Shaping a minibinder against a Cryptococcus BD-FAE-like protein

The surface this binder covered was a largely hydrophobic patch beside an exposed strand edge, on a BD-FAE-like domain-containing protein from Cryptococcus neoformans. The 64-residue binder laid its first helix over the patch and paired its third strand with that edge. All structures and outcomes here were computed, so they reflect predicted interface quality and no measured affinity.

Target sequence: MTTPITVTFDAKHDLQLDAYLPDTSDKVNGRALSVPVIIHYHRGGMLIGSKSDIYPPFMPVYLQSRKILLISPNYRLLFPSSADDMIKDVRSLFAYIASAENEPSFILYFKGLSVDTSRIVVMGVSGGNYPARAAATLSNIVPRPIGWLDLFGMGSDWLLDFWINGVDVERTMPVDTTLHDMAKQMN

Starting binder: DLEELLRDLYEFLRAYFRYVIEQNPELRNREPDVDVEEVDGYLIITISADPDYPDASLSLIFPL

A model of the two together, with the target as the first chain:
């Protein structure tokens, strides 16, 4: 079953996310299983689409089997909103995620899960790569993602002037030689 | 652990590539192209199909 749990993460702009939870059981005395998370920014050219359009379709089942939390948020779309509004929505989501251990994202905590904020990967599909790149590269987005999974999708071109200009923000993270070594092995 | 996550993501990229081939049977016998770059403090791993049709590529980008 791949039915998500829907949560409001920004009440001011009525922004919700869908969370696809891996199967876990609670432990006695309430310690939650800390899991990595993939944040999926939906496709639609920044003009259409919603949190419920998960691409590729097999991803929720795959990630559940690997004990990885999948979060797919809405974000404000162009017209009437702006690209700056999308970046604000990214910040709103990350503030929500950062508070999850201290103010329950009530559902996640009672399902025995917590987000491991040291293992956040952002993902974009086509136009969704605009907020995903912003999340991965802007220095004031905390907690910092450790990676960005960029899916161009079938037939989409993500290169926009706006897009290119948005990647000049520097990120600071420790170098992880394990990632480098694994990447070389894949080549 | 972090190494396990990276293996799961790499396997996900491979699964996605197989999914693309299933949707576009003309690509069935193509080997994926895997490229690894270091650019300006980032490690970039790209898996791509034939760029001629359809455009199907994935990038995984990590800060070093």
């Amino acid at each position: 079953m791949t039915t998500p749990i829907t949560v409001t993460f920004d009440a001011k702009h009525d922004l919700q996310l869908d969370a696809y939870l891996p199967d876990t059981s609670d432990k006695v005395n309430g310690r939650a299983l800390s899991v990595p998370v993939i944040i999926h920014y939906h496709r639609g050219g920044m003009l259409i689409g919603s949190k419920s359009d998960i691409y590729p379709p097999f991803m929720p089942v795959y990630l559940q089997s690997r004990k990885i939390l999948l979060i797919s948020p809405n974000y404000r779309l162009l017209f009437p909103s702006s690209a700056d509004d999308m970046i604000k929505d990214v910040r709103s989501l990350f503030a929500y995620i950062a508070s999850a251990e201290n103010e329950p994202s009530f559902i996640l905590y009672f399902k025995g899960l917590s987000v491991d904020t040291s293992r956040i990967v952002v993902m974009g599909v086509s136009g969704g790569n605009y907020p995903a790149r912003a999340a991965a590269t802007l220095s004031n987005i905390v907690p910092r993602p450790i990676g960005w999974l960029d899916l161009f999708g079938m037939g989409s071109d993500w290169l926009l002037d706006f897009w290119i200009n948005g990647v000049d923000v520097e990120r600071t993270m420790p170098v992880d030689t394990t990632l480098h070594d694994m990447a070389k092995q894949m080549n | 652990d972090l190494e396990e996550l990276l293996r799961d993501l790499y396997e996900f990229l491979r699964a996605y590539f197989r999914y693309v081939i299933e949707q576009n049977p003309e690509l069935r016998n193509r080997e994926p192209d895997v490229d690894v770059e270091e650019v300006d403090g980032y490690l970039i791993i790209t898996i791509s199909a034939d760029p001629d049709y359809p455009d199907a590529s994935l990038s995984l980008i990590f800060p070093l």

At the start, the binder's Phe12 sat among the target's Pro56, Phe58, Met59, Tyr62 and Leu149, while its Ser59 and Ile61 made backbone hydrogen bonds to the target's Asp150 and Trp148. Each variant carried replacements in the binder and was compared with the incumbent, the best design up to that point.

Pro63Lys brought a large predicted gain and became the incumbent. Proline, at the end of the third strand, had only grazed the target's Ile146. Lysine packed against that residue and formed a backbone hydrogen bond with it, and the pose shifted. Proline lacks an amide hydrogen, so removing it probably let the strand pairing extend.

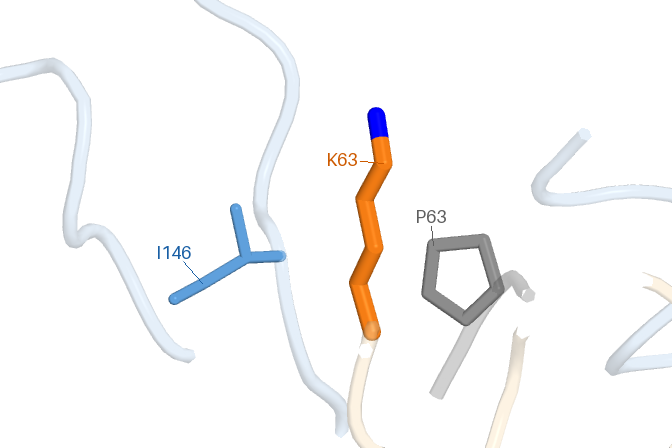
Pro63Lys beside the target's Ile146, with the old binder laid onto the new pose, the old side chain gray, the new one orange and target residues blue. Throughout, dashed lines are the polar contacts of just the one model drawn; the text counts only contacts that most of the models share.

Phe12Thr/Ile44Ala scored far below the incumbent, with no reliable placement on the target. Phe12 had filled the hydrophobic patch, and Ile44, on the second strand, had rested on the target's Leu179 and Ala183. Both replacements removed nonpolar bulk, a likely cause, though their shares could not be separated.

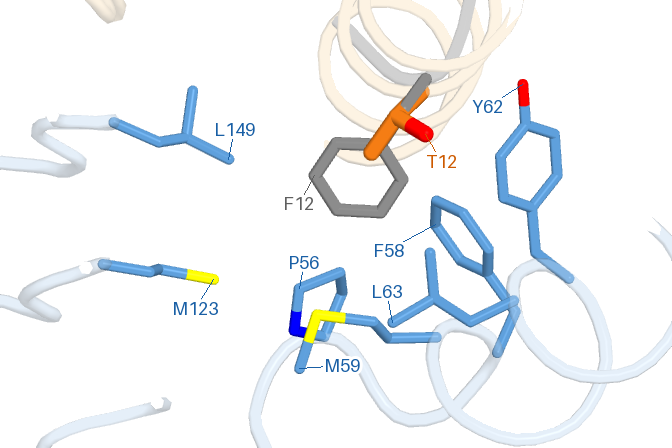
Phe12Thr laid onto the earlier pose, among the target's Pro56, Phe58, Met59, Tyr62 and Leu149.

With Tyr42Trp/Lys63Trp, predicted binding was much weaker. The binder's Tyr42 had packed on the target's Ala183, Met186 and Asn187 and hydrogen-bonded to the Met186 backbone; tryptophan met the target's Trp163 instead. Trp63 kept the backbone bond to Ile146 but leaned on the target's Arg144. The pose moved, perhaps to accommodate the larger rings.

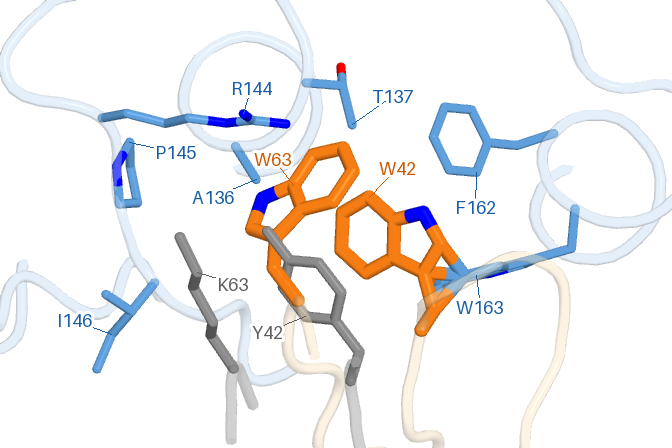
Tyr42Trp/Lys63Trp with the target's Arg144, Ile146 and Trp163.

Ser57Arg left predicted binding about level and was not kept. Both residues, on the third strand, made the same backbone hydrogen bond to the target's Phe152. That bond needs no particular side chain, which may explain the tolerance.

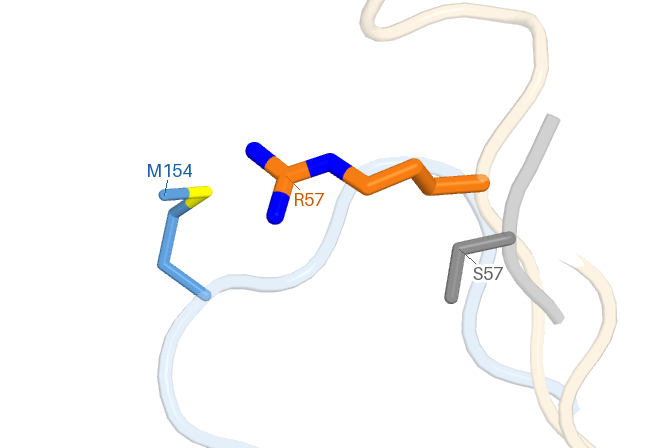
Ser57Arg near the target's Met154.

Asp40Tyr was a poorer predicted binder. The loop aspartate had brushed the target's Lys184 and Asn187, and tyrosine merely skimmed its Ile164. As the pose shifted, the binder's Tyr16 and Tyr42 lost hydrogen bonds to the target, so the ring apparently disturbed existing contacts while adding little.

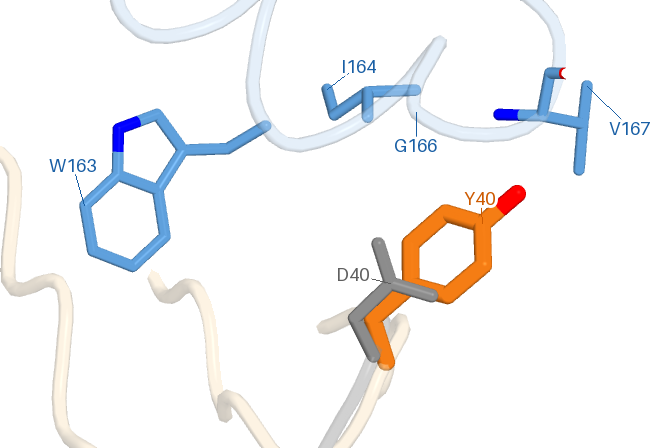
Asp40Tyr near the target's Trp163 and Ile164, with the old binder laid onto the new pose.

Leu6Ala/Asn24Ser produced a large predicted loss. Neither position, in the helix and a loop respectively, touched the target consistently before or after, so direct contacts did not explain it. The pose shifted and the binder's Tyr42 left the target's Met186, possibly through altered packing within the binder.

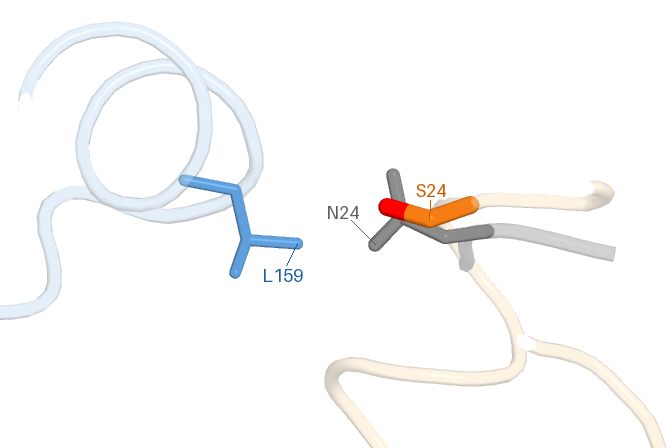
Asn24Ser and the target's Leu159, with the old binder laid onto the new pose.

Phe12Tyr/Glu37Pro/Tyr42Phe scored far below the incumbent and yielded no trustworthy pose. It put a hydroxyl on the ring occupying the hydrophobic patch, placed proline in the first strand, and removed the hydroxyl from Tyr42, which had hydrogen-bonded to the target's Met186. Any of these could have hurt.

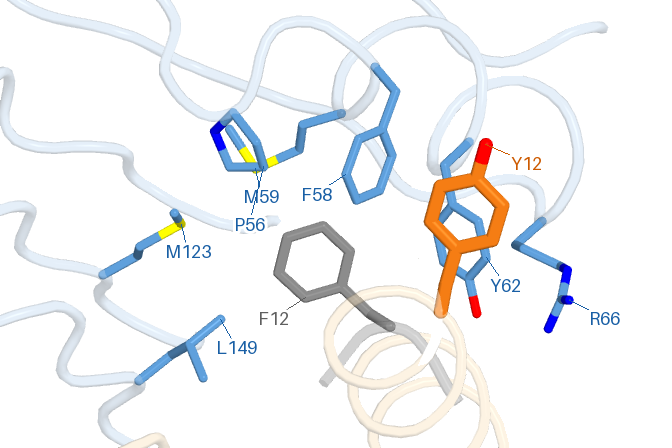
Phe12Tyr laid onto the earlier pose, with the target's Phe58, Met59, Tyr62, Met123 and Leu149.

Leu5Gly alone made predicted binding much weaker. This helix leucine had packed against the target's Pro36, Ile68 and Arg119, whereas glycine made only glancing contact with Arg119 and Ile146. The pose shifted, and the binder's Asp8 lost contacts with the target's Tyr62 and Arg66. Glycine probably cost both packing and helix stability.

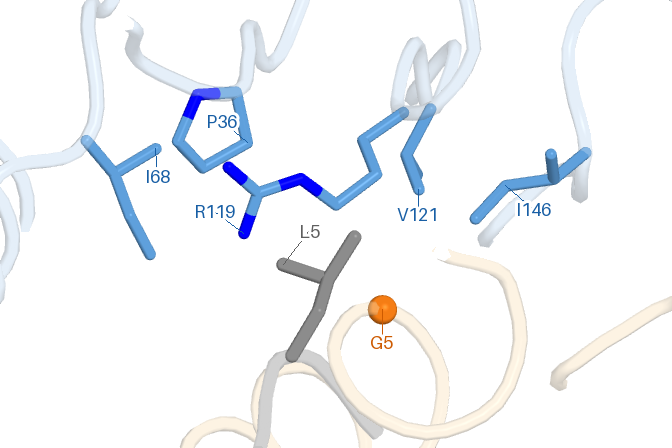
Leu5Gly with the target's Pro36, Ile68, Arg119 and Ile146.

For Leu9Tyr/Phe12Lys/Tyr16Val, the predicted loss was large, and no dependable pose emerged. These neighbors on one helix face had covered the target's Val121, the patch around Phe58, and Tyr55 and Leu151. Burying a lysine charge was a plausible problem, but the combination isolated no single replacement.

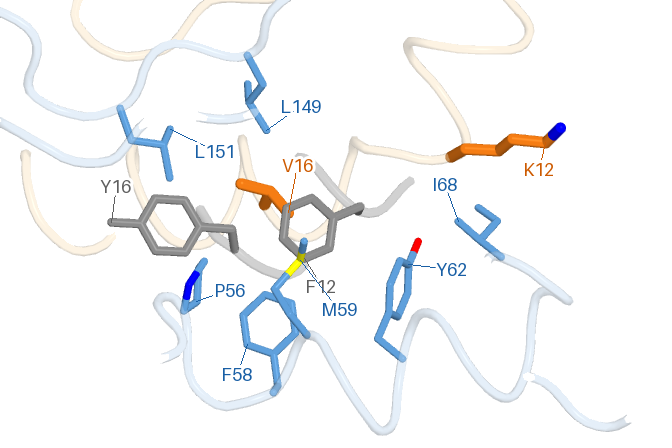
Tyr16Val and Phe12Lys with the target's Pro56, Phe58, Tyr62, Leu149 and Leu151.

Asp1Glu/Ala15Ser/Tyr19Glu was a far poorer predicted binder. Position 1 remained marginal. In the helix, serine lost alanine's contact with the target's Phe58, and glutamate reached only Phe58 where tyrosine had also covered the target's Tyr55, Pro56 and Pro57. The pose shifted, and polar side chains seemed a poor match for this ring-rich surface.

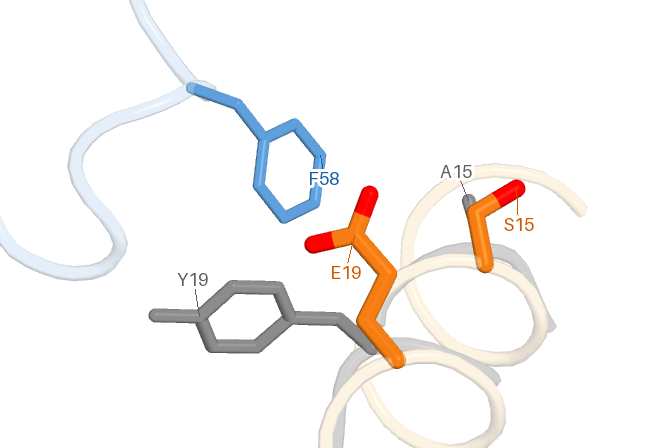
Tyr19Glu and Ala15Ser beside the target's Phe58, with the old binder laid onto the new pose.

Leu2Asn/Ala15Val/Asp40Asn scored about even with the incumbent, which stayed. Position 2 traded the target's Arg119 for Ile146, valine preserved the nonpolar contact with its Phe58, and Asn40 hydrogen-bonded to its Ile164 backbone. Losses elsewhere, including the binder's Leu13 packing on the target's Leu149, may have offset that new bond.

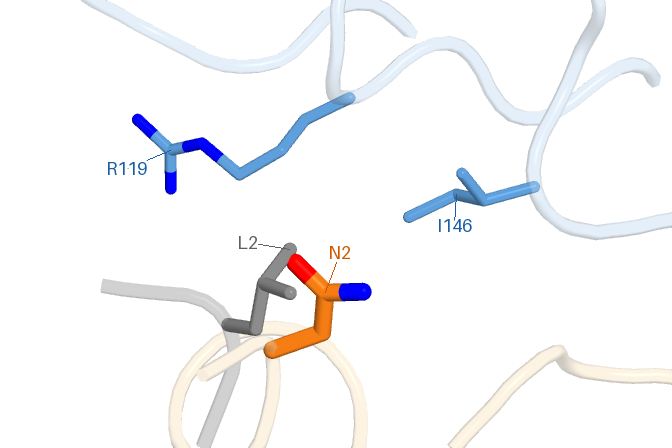
Leu2Asn with the target's Arg119 and Ile146.

Glu11Arg/Ile61Val made no clear difference to predicted binding and was set aside. In the helix, a salt bridge to the target's Arg66 became a like-charge encounter, suggesting that the bridge mattered little. On the strand, valine preserved isoleucine's backbone bond to the target's Trp148 and its packing on Ala183 and Met186.

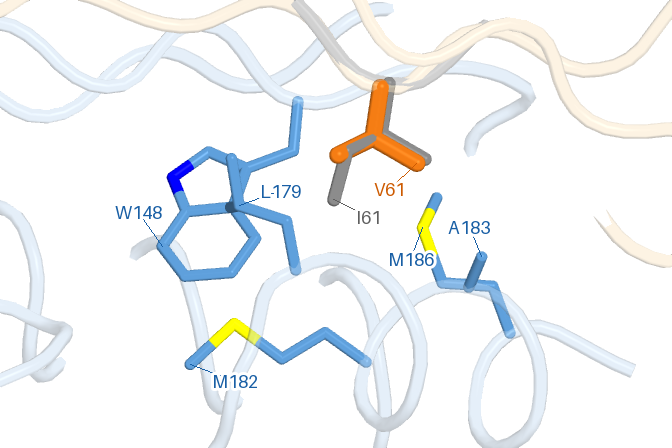
Ile61Val with the target's Trp148, Ala183 and Met186.

Leu2Arg/Tyr16Val/Ser57Arg gave stronger predicted binding and took over as incumbent. Arg2 packed on the target's Ile146 in place of Arg119, and Arg57 kept its backbone bond. Val16 retained the target's Pro56 but gave up tyrosine's hydrogen bond to Tyr55 and packing on Tyr55 and Leu151. Meanwhile, the binder's Val20 and Leu58 gained contact with the target's Phe152, perhaps because the smaller residue let them settle closer. Ser57Arg had been neutral alone, but credit within the trio remained uncertain.

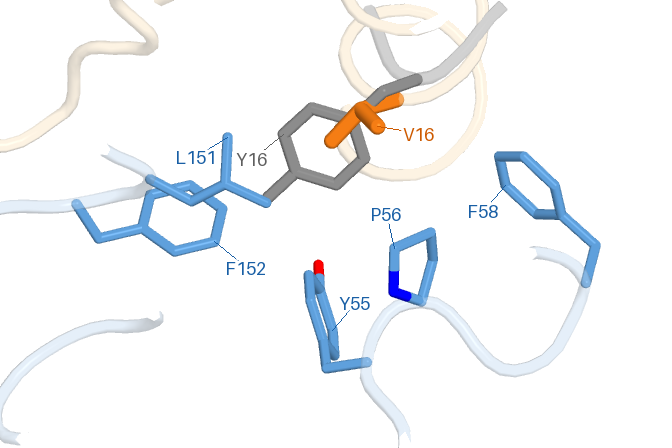
Tyr16Val with the target's Tyr55, Pro56, Leu151 and Phe152.

Val16Tyr/Ser59Lys/Phe62His fell far below the new incumbent in predicted binding. The restored tyrosine packed on the target's Tyr55, Pro56 and Leu151. However, the binder's position 59 switched backbone partners from the target's Asp150 to Trp148, and histidine lost phenylalanine's hold on the target's Ile146. The strand pairing had apparently slipped out of register, a likely contributor to the loss.

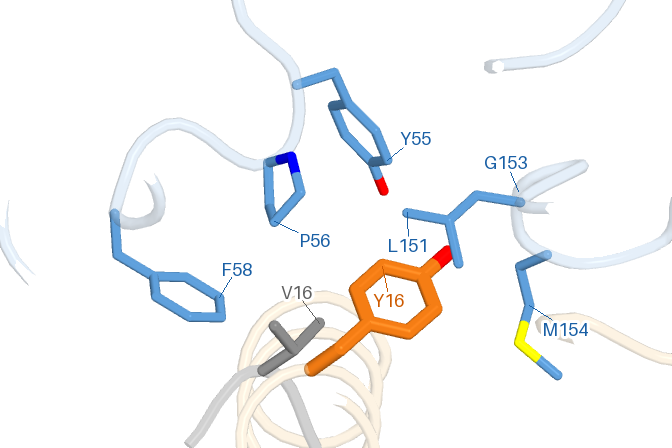
Val16Tyr with the target's Tyr55, Pro56 and Leu151.

Pro51Glu/Asp55Trp delivered a predicted gain and became the incumbent. Both sat in the binder loop before the third strand, where position 51 had no lasting target contact either way. Asp55 had hardly reached the target's Phe152, but tryptophan packed on it. Aromatic packing was the likelier explanation, although neither replacement was tried alone.

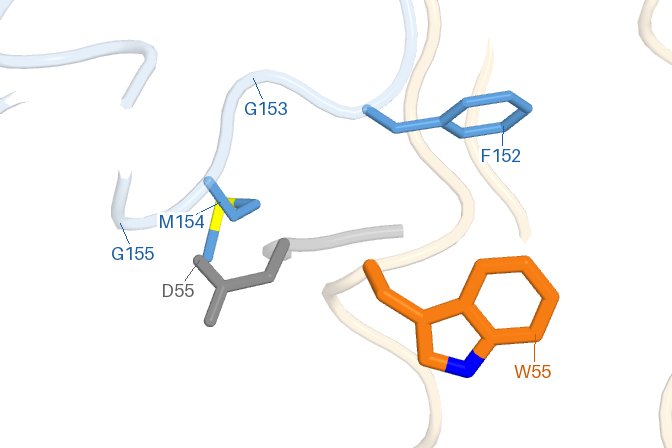
Asp55Trp with the target's Phe152, Gly153 and Met154.

Arg2Lys scored on a par with the incumbent and was not adopted. Lysine kept the positive charge but lost arginine's packing on the target's Ile146, so this contact near the start of the helix appeared dispensable.

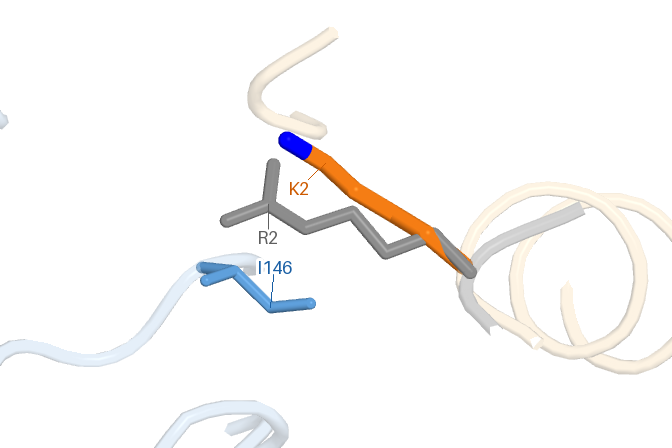
Arg2Lys near the target's Ile146.

With Leu13Met/Arg57Tyr, predicted binding was essentially unchanged, and the incumbent remained. Methionine, similarly nonpolar, took over the helix's contact with the target's Leu149, and tyrosine maintained the strand's backbone bond to its Phe152. The binder's Trp55 left Phe152, possibly balanced by Leu5 gaining contact with the target's Ile68.

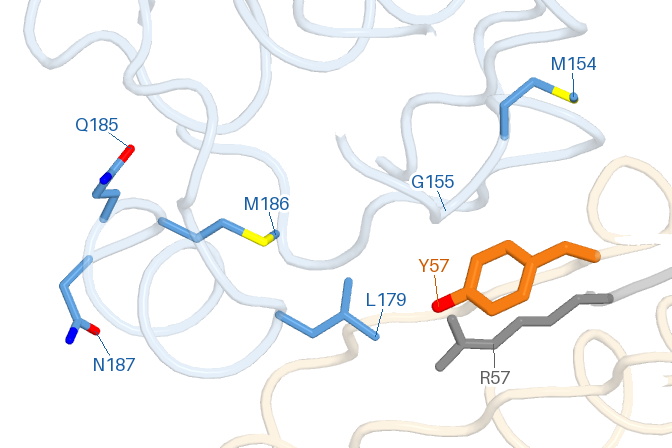
Arg57Tyr with the target's Met154, Leu179 and Met186.

Leu13Met/Leu58Glu also brought neither predicted gain nor loss and was not retained. Met13 again met the target's Leu149. On the binder's strand, Glu58 still packed on the target's Leu151 but lost leucine's contact with Phe152, as did the binder's Trp55. The contacts did not explain why a charge beside these nonpolar residues cost so little.

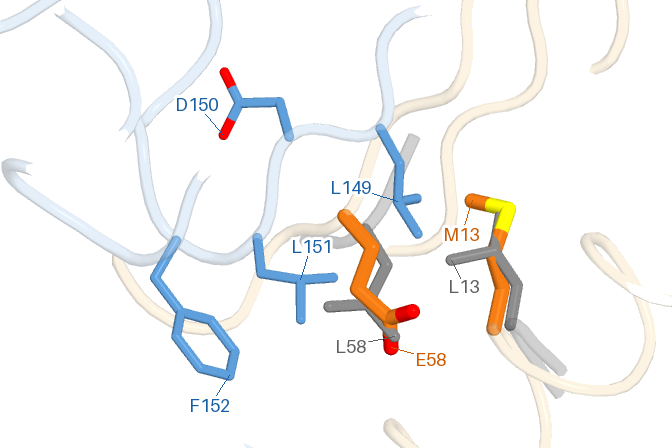
Leu58Glu and Leu13Met with the target's Leu149, Leu151 and Phe152.

The best design overall carried Leu2Arg/Tyr16Val/Pro51Glu/Asp55Trp/Ser57Arg/Pro63Lys. It scored far above the start, with a confidently predicted interface.

Final binder: DREELLRDLYEFLRAVFRYVIEQNPELRNREPDVDVEEVDGYLIITISADEDYPWARLSLIFKL

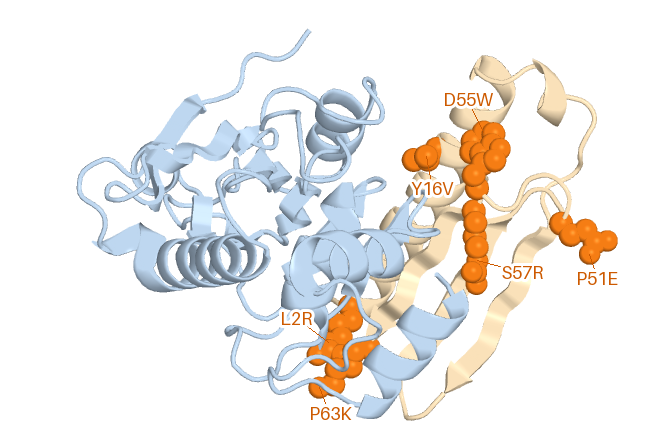
The final complex, with the target pale blue, the binder pale orange and side chains that differ from the start as orange spheres.

The predictions favored a nonpolar helix face against this target. On the binder, that meant Leu5 against the target's Pro36 and Arg119, Leu9 against its Ile38 and Val121, leucine or methionine at 13, alanine or valine at 15, and Tyr19 over the target's Tyr55 to Phe58. The binder's Phe12 looked central: every variant that replaced it lost a reliable pose, although each carried other replacements too. A compact valine at 16 and tryptophan at 55 accompanied predicted gains and new packing on the target's Phe152.

They also favored strand pairing that ran from the binder's position 57 to 63, along the target's Phe152 to Ile146. This went with nonpolar residues at binder positions 60 to 62 and a backbone hydrogen-bond donor at 63, where lysine served well; positions 2 and 57 accepted varied side chains. The predictions argued against proline at 63, glycine at 5 and tyrosine at 40, and, less directly, against polar residues at 12, 15 and 19, paired tryptophans at 42 and 63, and combinations that shifted the strand's register.